# Side-chain changes in a minibinder against archaeal UPF0235 protein D7H99_01040

The surface covered by the binder on D7H99_01040, an archaeal UPF0235 protein, comprised a loop bearing a glutamate and a tryptophan, together with nearby strands presenting lysines and other polar side chains. The 86-residue starting design met it mainly through helices 2 and 3. All structures and outcomes described here were computed, and no affinity was measured.

Target sequence: MTLDGQAILHVKVHPAAKEEGIIGYNEWSGELKIAVKAIAEGGKANKALIHVISKSFNLPKEAVEITTGLKLKSKKVKLSTTDIQQIKDIIERKLA

Starting design: SPRYRALVKEAKRIAIEAFESFKKNGLKLLPKYRRKIRSVFKRIMAMDEEDEEEYELLDLISELMDALKAGDAEEAERLARKVLAQ

Co-folded model of the target and the binder:
Amino acid sequence: MTLDGQAILHVKVHPAAKEEGIIGYNEWSGELKIAVKAIAEGGKANKALIHVISKSFNLPKEAVEITTGLKLKSKKVKLSTTDIQQIKDIIERKLA
Amino acid sequence: SPRYRALVKEAKRIAIEAFESFKKNGLKLLPKYRRKIRSVFKRIMAMDEEDEEEYELLDLISELMDALKAGDAEEAERLARKVLAQ
């Protein structure tokens, strides 16, 4: 869902992974599966998630905000961007 | 919350019905169950998640639906048994 220069990602975090990045998509829940190396101690995994998303979508960290699910693996992440099509294109390329 | 749990139970019910239909009718009715499951998941995902066990059940439901979509009868039965045990 995108609103006025914002994109909302539904993500599921896979902590303590060997490699970081976008690793898949759950078509039923609409969640993007994102692996982080950090362990599942809320703050560490959240910081790592922001970093991975920032790098994956070429956004400054300030444009990436976890708005829901701070203590959960299932999260909503707001991206502040004017180029929502670029976000979609990056996701499609990573999942190809 | 009781509403979140009710929605998760509805998703479980629909997924098991999809599995039963798959056994009886093959993939003929799968588009109907895909639409129903996506609708319920949309409502679930609009809410804050409060229960890790329900979160794990939703993952199992998703895997079951993937197996049904793939026509993988053995995997669908294995996952359906796990879903029912939750």

Every change was made in the binder. Each mutant was compared with the parent sequence, meaning the best design up to that point, and its changes were discarded unless stated otherwise.

## 1. A11->L, F41->Y and M65->I

F41 in helix 2 lay against target W28 and S29, and M65 in helix 3 also touched W28. A11 in helix 1 had no regular target partner. The mutant ranked far lower and could not be placed reliably on the target. An added hydroxyl or a branched side chain may have fitted poorly around the tryptophan, although the larger leucine could also have disturbed the fold.

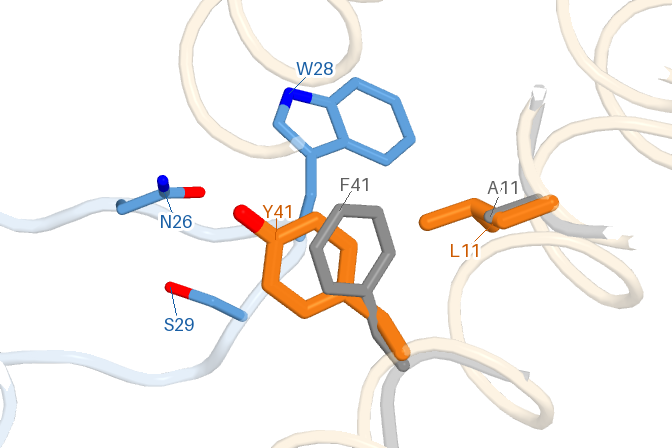
F41->Y and A11->L with target N26, W28 and S29, the mutant overlaid on the parent's pose (old side chains gray, new ones orange, target residues blue). Throughout, dashed lines are the polar contacts of just the one model drawn; the description keeps to bonds found in a majority of the models.

## 2. D48->R, M65->I and D66->N

D48, in the loop after helix 2, grazed target T68. M65 and D66 both contacted target W28, with D66 hydrogen-bonding to it and lying near the like-charged target E27. Predicted affinity was much lower, and no dependable complex emerged. The recurrence of M65->I cast suspicion on that change, but the charge reversal at 48 was another candidate.

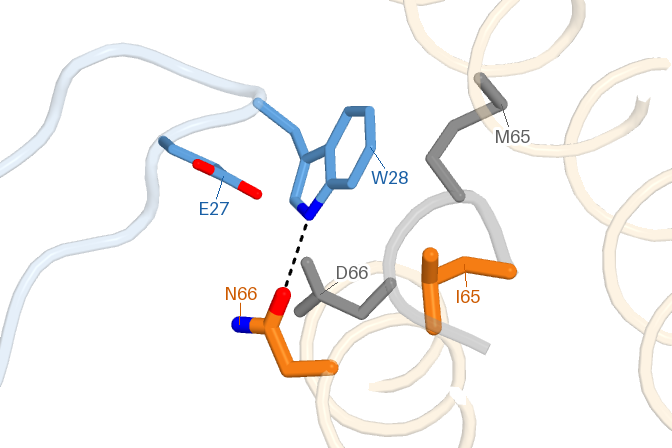
D66->N and M65->I beside target E27 and W28.

## 3. M45->Y, M47->Y and D66->M

M45 in helix 2 rested against target S29 and E31, its backbone hydrogen-bonded to target K76. Loop residue M47 brushed that lysine, and D66 bonded to target W28. These changes were predicted to weaken binding and left the arrangement uncertain. Rigid rings may have fitted less well than flexible methionines, and M66 lacked the carboxylate that had engaged the tryptophan.

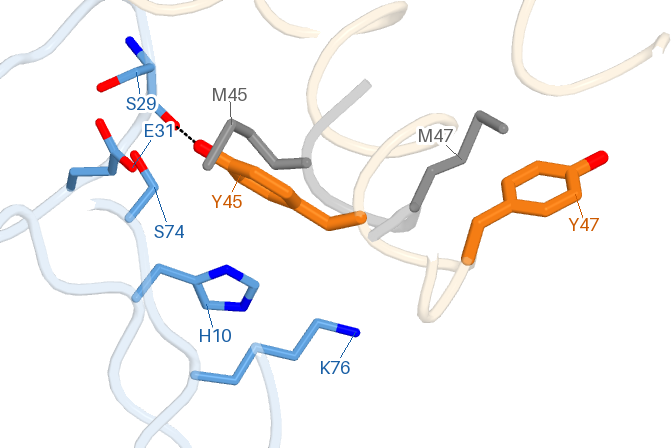
M45->Y and M47->Y with target H10, S29, E31, S74 and K76.

## 4. A46->K and E49->A

A46, at the end of helix 2, formed a backbone hydrogen bond with target K76, whereas loop residue E49 made no lasting target contact. The mutant was a poorer predicted binder, with no trustworthy placement. Adding a positive charge and removing a negative one near a target lysine may have been unfavorable.

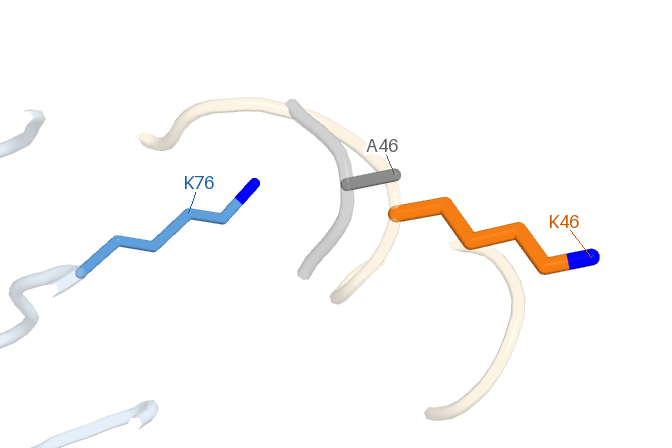
A46->K next to target K76.

## 5. F41->M, D59->F and M65->E

F41 and M65 both touched target W28. D59 in helix 3 formed a salt bridge with target K12, despite lying near target E31. The mutant was expected to be a far weaker binder, and its position was unresolved. Phenylalanine could not preserve the salt bridge, and glutamate put a charge where a nonpolar side chain had met the tryptophan; either could have been costly.

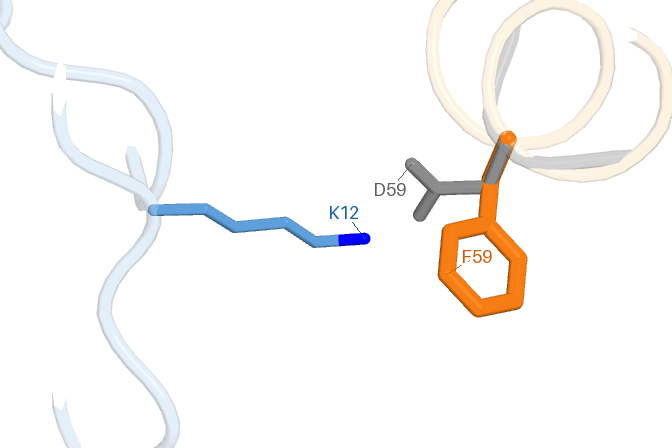
D59->F with target K12, the mutant overlaid on the parent's pose.

## 6. L30->F and Y55->M

L30 in helix 2 had no consistent contact with the target, while Y55 in helix 3 lay against target K12 and S74. Predicted affinity was higher, and the mutant became the parent sequence. F30 now reached target W28, whereas M55 only skimmed K12. The additional nonpolar contact with the tryptophan was the likelier source of the gain.

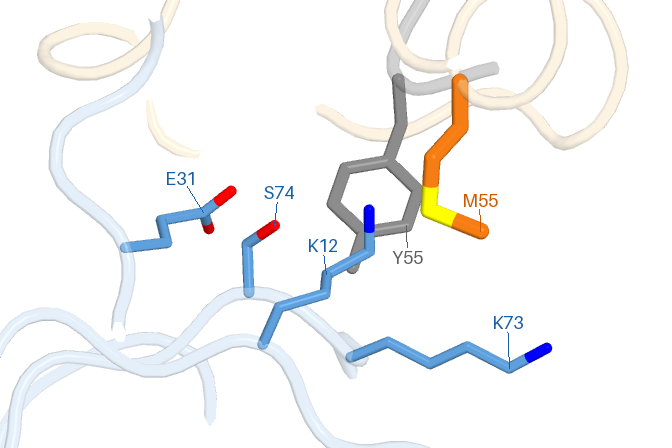
Y55->M among target K12, E31, K73 and S74.

## 7. M55->Y and L84->R

Tyrosine was restored at 55, where methionine had lightly touched target K12, and arginine replaced L84, away from the interface in helix 4. The ranking was essentially unchanged, so the parent sequence was retained. Y55 contacted target S74, and R84 found no partner. The similar results with methionine and tyrosine supported the inference that F30 had supplied the preceding gain.

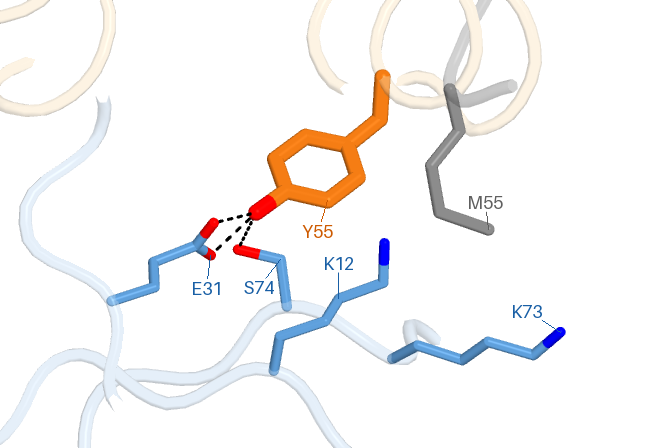
M55->Y with target K12, E31, K73 and S74.

## 8. Y4->R, F41->M and M55->Q

Y4 in helix 1 lay outside the interface, F41 touched target W28 and S29, and M55 grazed target K12. The mutant was a better predicted binder, and all three changes were carried forward.

M41 kept both contacts, Q55 met target S74, and R4 remained uninvolved. Binder A46 regained its backbone bond to target K76, while binder D48 lost contact with target T68. No change could be credited alone, but methionine was evidently acceptable at 41, which shifted suspicion in mutant 5 toward the other two changes.

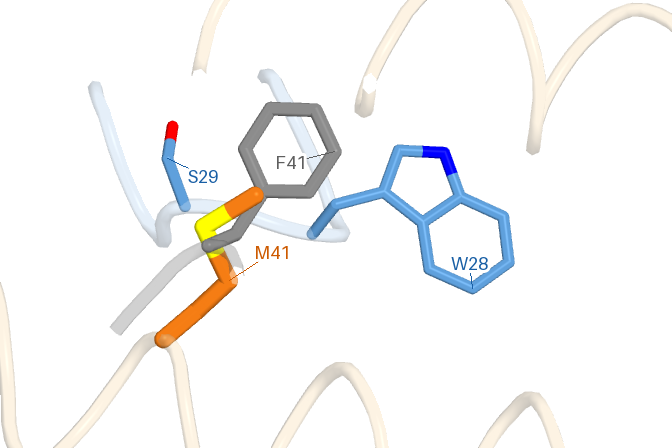
F41->M beside target W28 and S29.

## 9. R34->H, E50->D and D66->E

R34 in helix 2 formed a salt bridge with target E27 and leaned on target W28, to which D66 was hydrogen-bonded. Loop residue E50 touched target T68, G69 and L72 and bonded to the G69 backbone. The mutant ranked lower.

H34 still touched W28 but offered E27 only a hydrogen bond. The shorter D50 retained the G69 bond and L72 contact without reaching T68, and E66 behaved much like aspartate. The lost charge pair and reduced loop contact were both plausible causes.

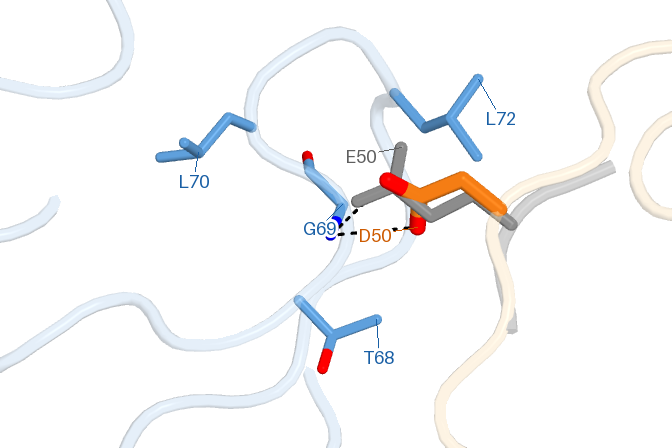
E50->D with target T68, G69, L70 and L72.

## 10. I37->K, A46->P and E49->D

I37 in helix 2 pressed against target W28, A46 bonded through its backbone to target K76, and E49 brushed target T68. The changes were predicted to weaken binding greatly, and no credible complex was obtained. Lysine brought a charge into the nonpolar group around the tryptophan, while proline may have distorted the backbone facing K76.

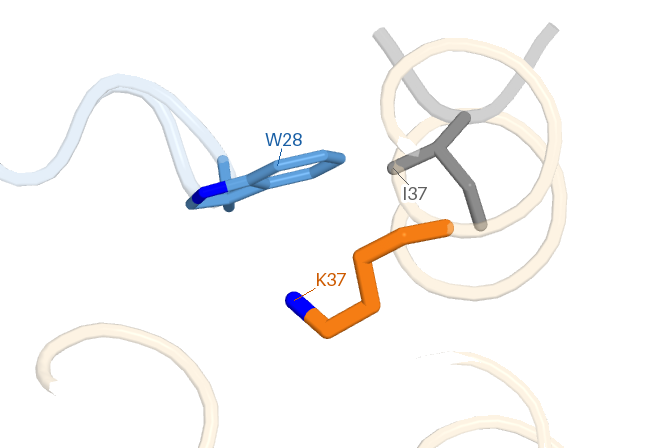
I37->K next to target W28.

## 11. A6->S and Q55->Y

A6 in helix 1 had no regular target partner, and Q55 touched target S74. The mutant was expected to be a stronger binder and became the parent sequence.

Y55 spanned target L72 and S74, while S6 stayed out of the interface. Binder D48 gained contact and a hydrogen bond with target T68, and binder E50 left L72. The broad ring may have helped seat this edge, although tyrosine had shown no advantage over methionine in an earlier background.

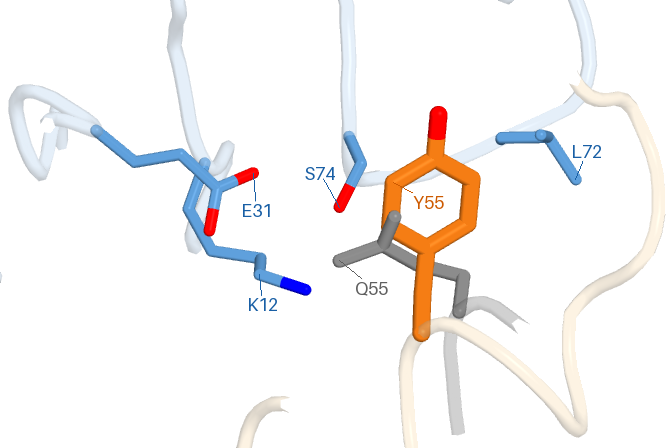
Q55->Y with target K12, E31, L72 and S74.

## 12. D48->H and E49->M

D48 now hydrogen-bonded to target T68 and formed a salt bridge with target K76, whereas E49 only grazed target L72. Predicted affinity was lower. H48 made only glancing contact with T68, and M49 remained marginal. The loss of both polar interactions at 48 was the most direct explanation, as a small carboxylate suited the neighboring hydroxyl and amine.

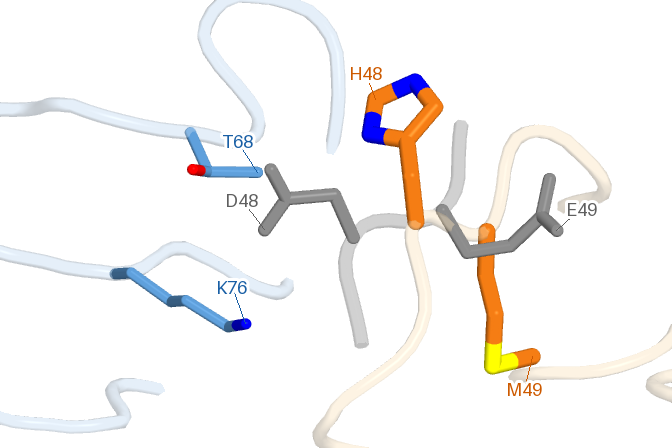
D48->H and E49->M with target T68 and K76.

## 13. R34->F, D59->Y and K69->E

R34 and the helix 3 residue K69 each formed a salt bridge with target E27, and D59 formed one with target K12. The mutant was a much poorer predicted binder and could not be positioned with confidence. Removing all these charge pairs, and placing a glutamate near E27, probably undermined the electrostatic match.

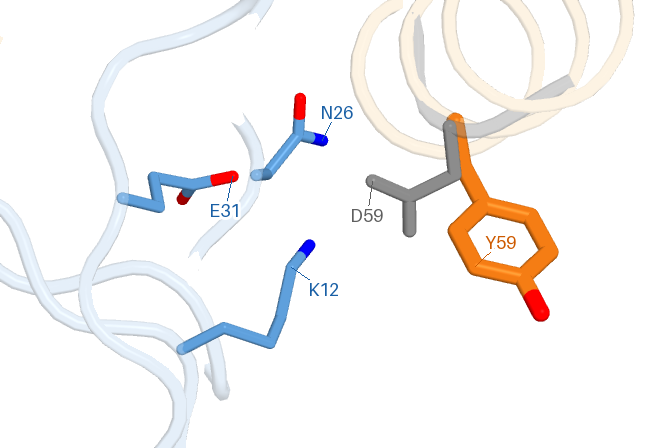
D59->Y with target K12, N26 and E31, the mutant overlaid on the parent's pose.

## 14. A46->M and D66->N

A46 bonded through its backbone to target K76, and D66 bonded to target W28 while lying near target E27. Predicted affinity stayed about the same, and the parent sequence was kept. M46 and N66 preserved both hydrogen bonds. Removing the like charge near E27 brought no evident benefit, and D66->N now seemed an unlikely cause of the drop in mutant 2.

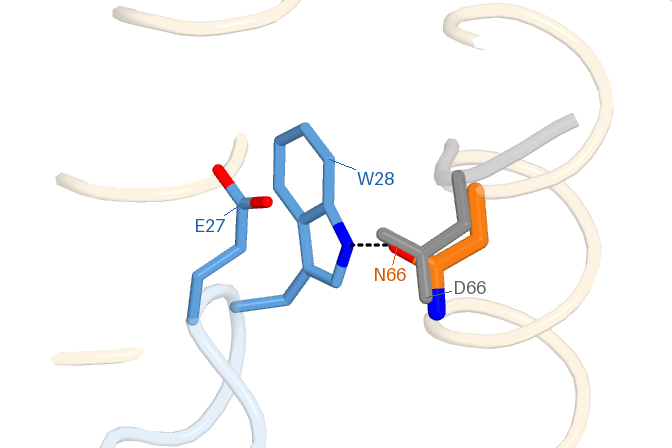
D66->N beside target E27 and W28.

## 15. R34->H and Y55->Q

R34 paired with target E27 and touched target W28, while Y55 covered target L72 and S74. The mutant was expected to be a weaker binder.

H34 again replaced the salt bridge with a hydrogen bond, and Q55 merely skimmed target K12. Binder M45 lost its hold on target E31 and K76, and binder D48 lost its bond to target T68. New contacts from binder E50 to L72 and binder K69 to E27 apparently did not compensate. Either change could have contributed.

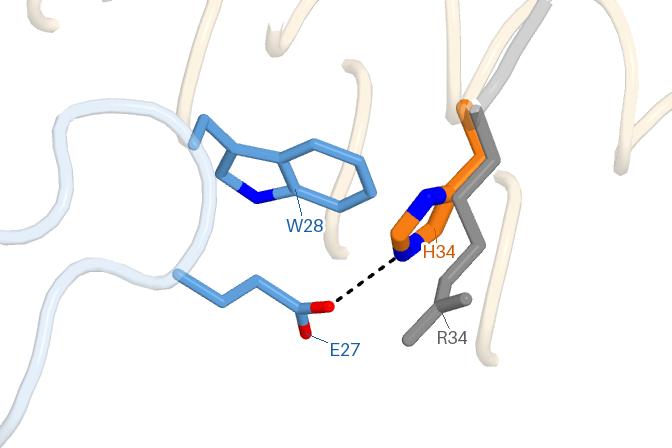
R34->H with target E27 and W28.

## 16. R38->F, M45->F and D59->S

R38 in helix 2 bonded to the backbone of target E27 and touched target W28. M45 contacted target S29, E31 and K76, and D59 paired with target K12. The mutant ranked far lower.

F38 and F45 still lay against the target but lacked the hydrogen bonds, and S59 scarcely reached K12. Binder A46 and D48 also lost hydrogen bonds, although binder Y55 gained one with E31. The added rings probably could not make up for the depleted polar network.

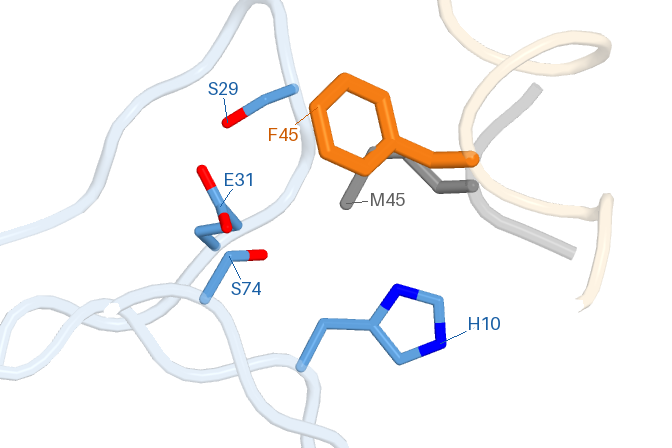
M45->F among target H10, S29, E31 and S74.

## 17. I37->V, E53->K and E54->L

I37 lay against target W28, while E53 and E54 in helix 3 had no persistent target contacts. The changes were predicted to strengthen binding and were carried forward. The smaller V37 still touched W28, K53 and L54 remained outside the interface, and binder M45 additionally reached target H10. A subtle repacking was possible, but the contacts did not clearly explain the gain.

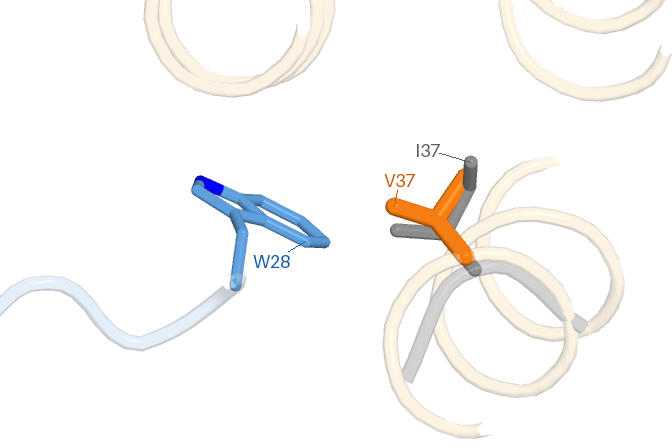
I37->V next to target W28.

## 18. R34->S, D48->L and S62->L

R34 formed a salt bridge with target E27, and D48 engaged target T68 and K76. S62 in helix 3 hydrogen-bonded to target N26 and touched target W28. Predicted affinity was far lower, with no reliable placement. Serine could not supply the charge at 34, neither leucine side chain could hydrogen-bond, and L62 may have crowded the tryptophan.

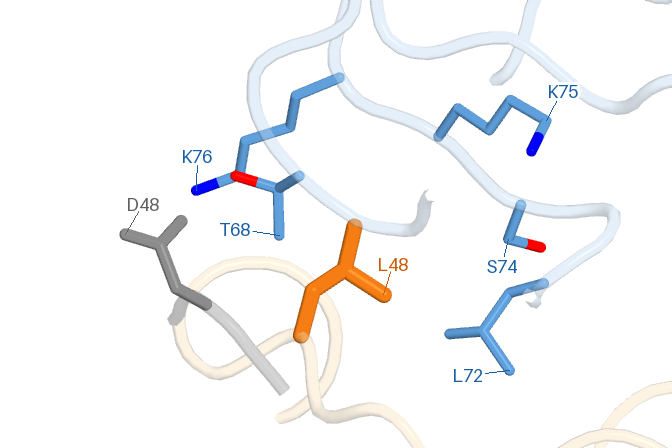
D48->L with target T68, L72, S74, K75 and K76.

## The resulting design and the target's preferences

Mutant 17 was the best design overall. It ranked far higher than the starting design, and its interface was predicted with confidence. It carried Y4->R, A6->S, L30->F, I37->V, F41->M, E53->K and E54->L, with position 55 back at tyrosine.

Final design: SPRRRSLVKEAKRIAIEAFESFKKNGLKLFPKYRRKVRSVMKRIMAMDEEDEKLYELLDLISELMDALKAGDAEEAERLARKVLAQ

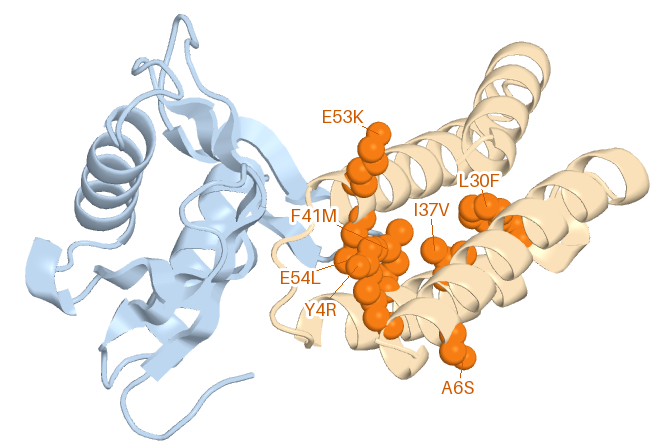
The final complex, with the target pale blue, the binder pale orange and side chains differing from the start as orange spheres.

The predictions favored surrounding target W28 with nonpolar side chains, supplied by binder F30, V37, M41 and M65. Binder S62 added a hydrogen bond to target N26, and either aspartate or asparagine at 66 could bond to W28. Around this core they favored complementary charges: binder R34 and K69 for target E27, D59 for target K12, and D48 for target K76 and T68. Binder R38 and E50 bonded to the target backbone, flexible M45 lay across target H10, S29 and E31, and the binder backbone at 45 to 47 engaged K76. Position 55 accepted several residues, with tyrosine covering target L72 and S74.

Because changes were always combined, the cautions remained inferences. The predictions disfavored replacing R34, D48, D59 or M65, introducing charges at 37 or 65, putting aromatic rings at 45, and placing lysine or proline at 46.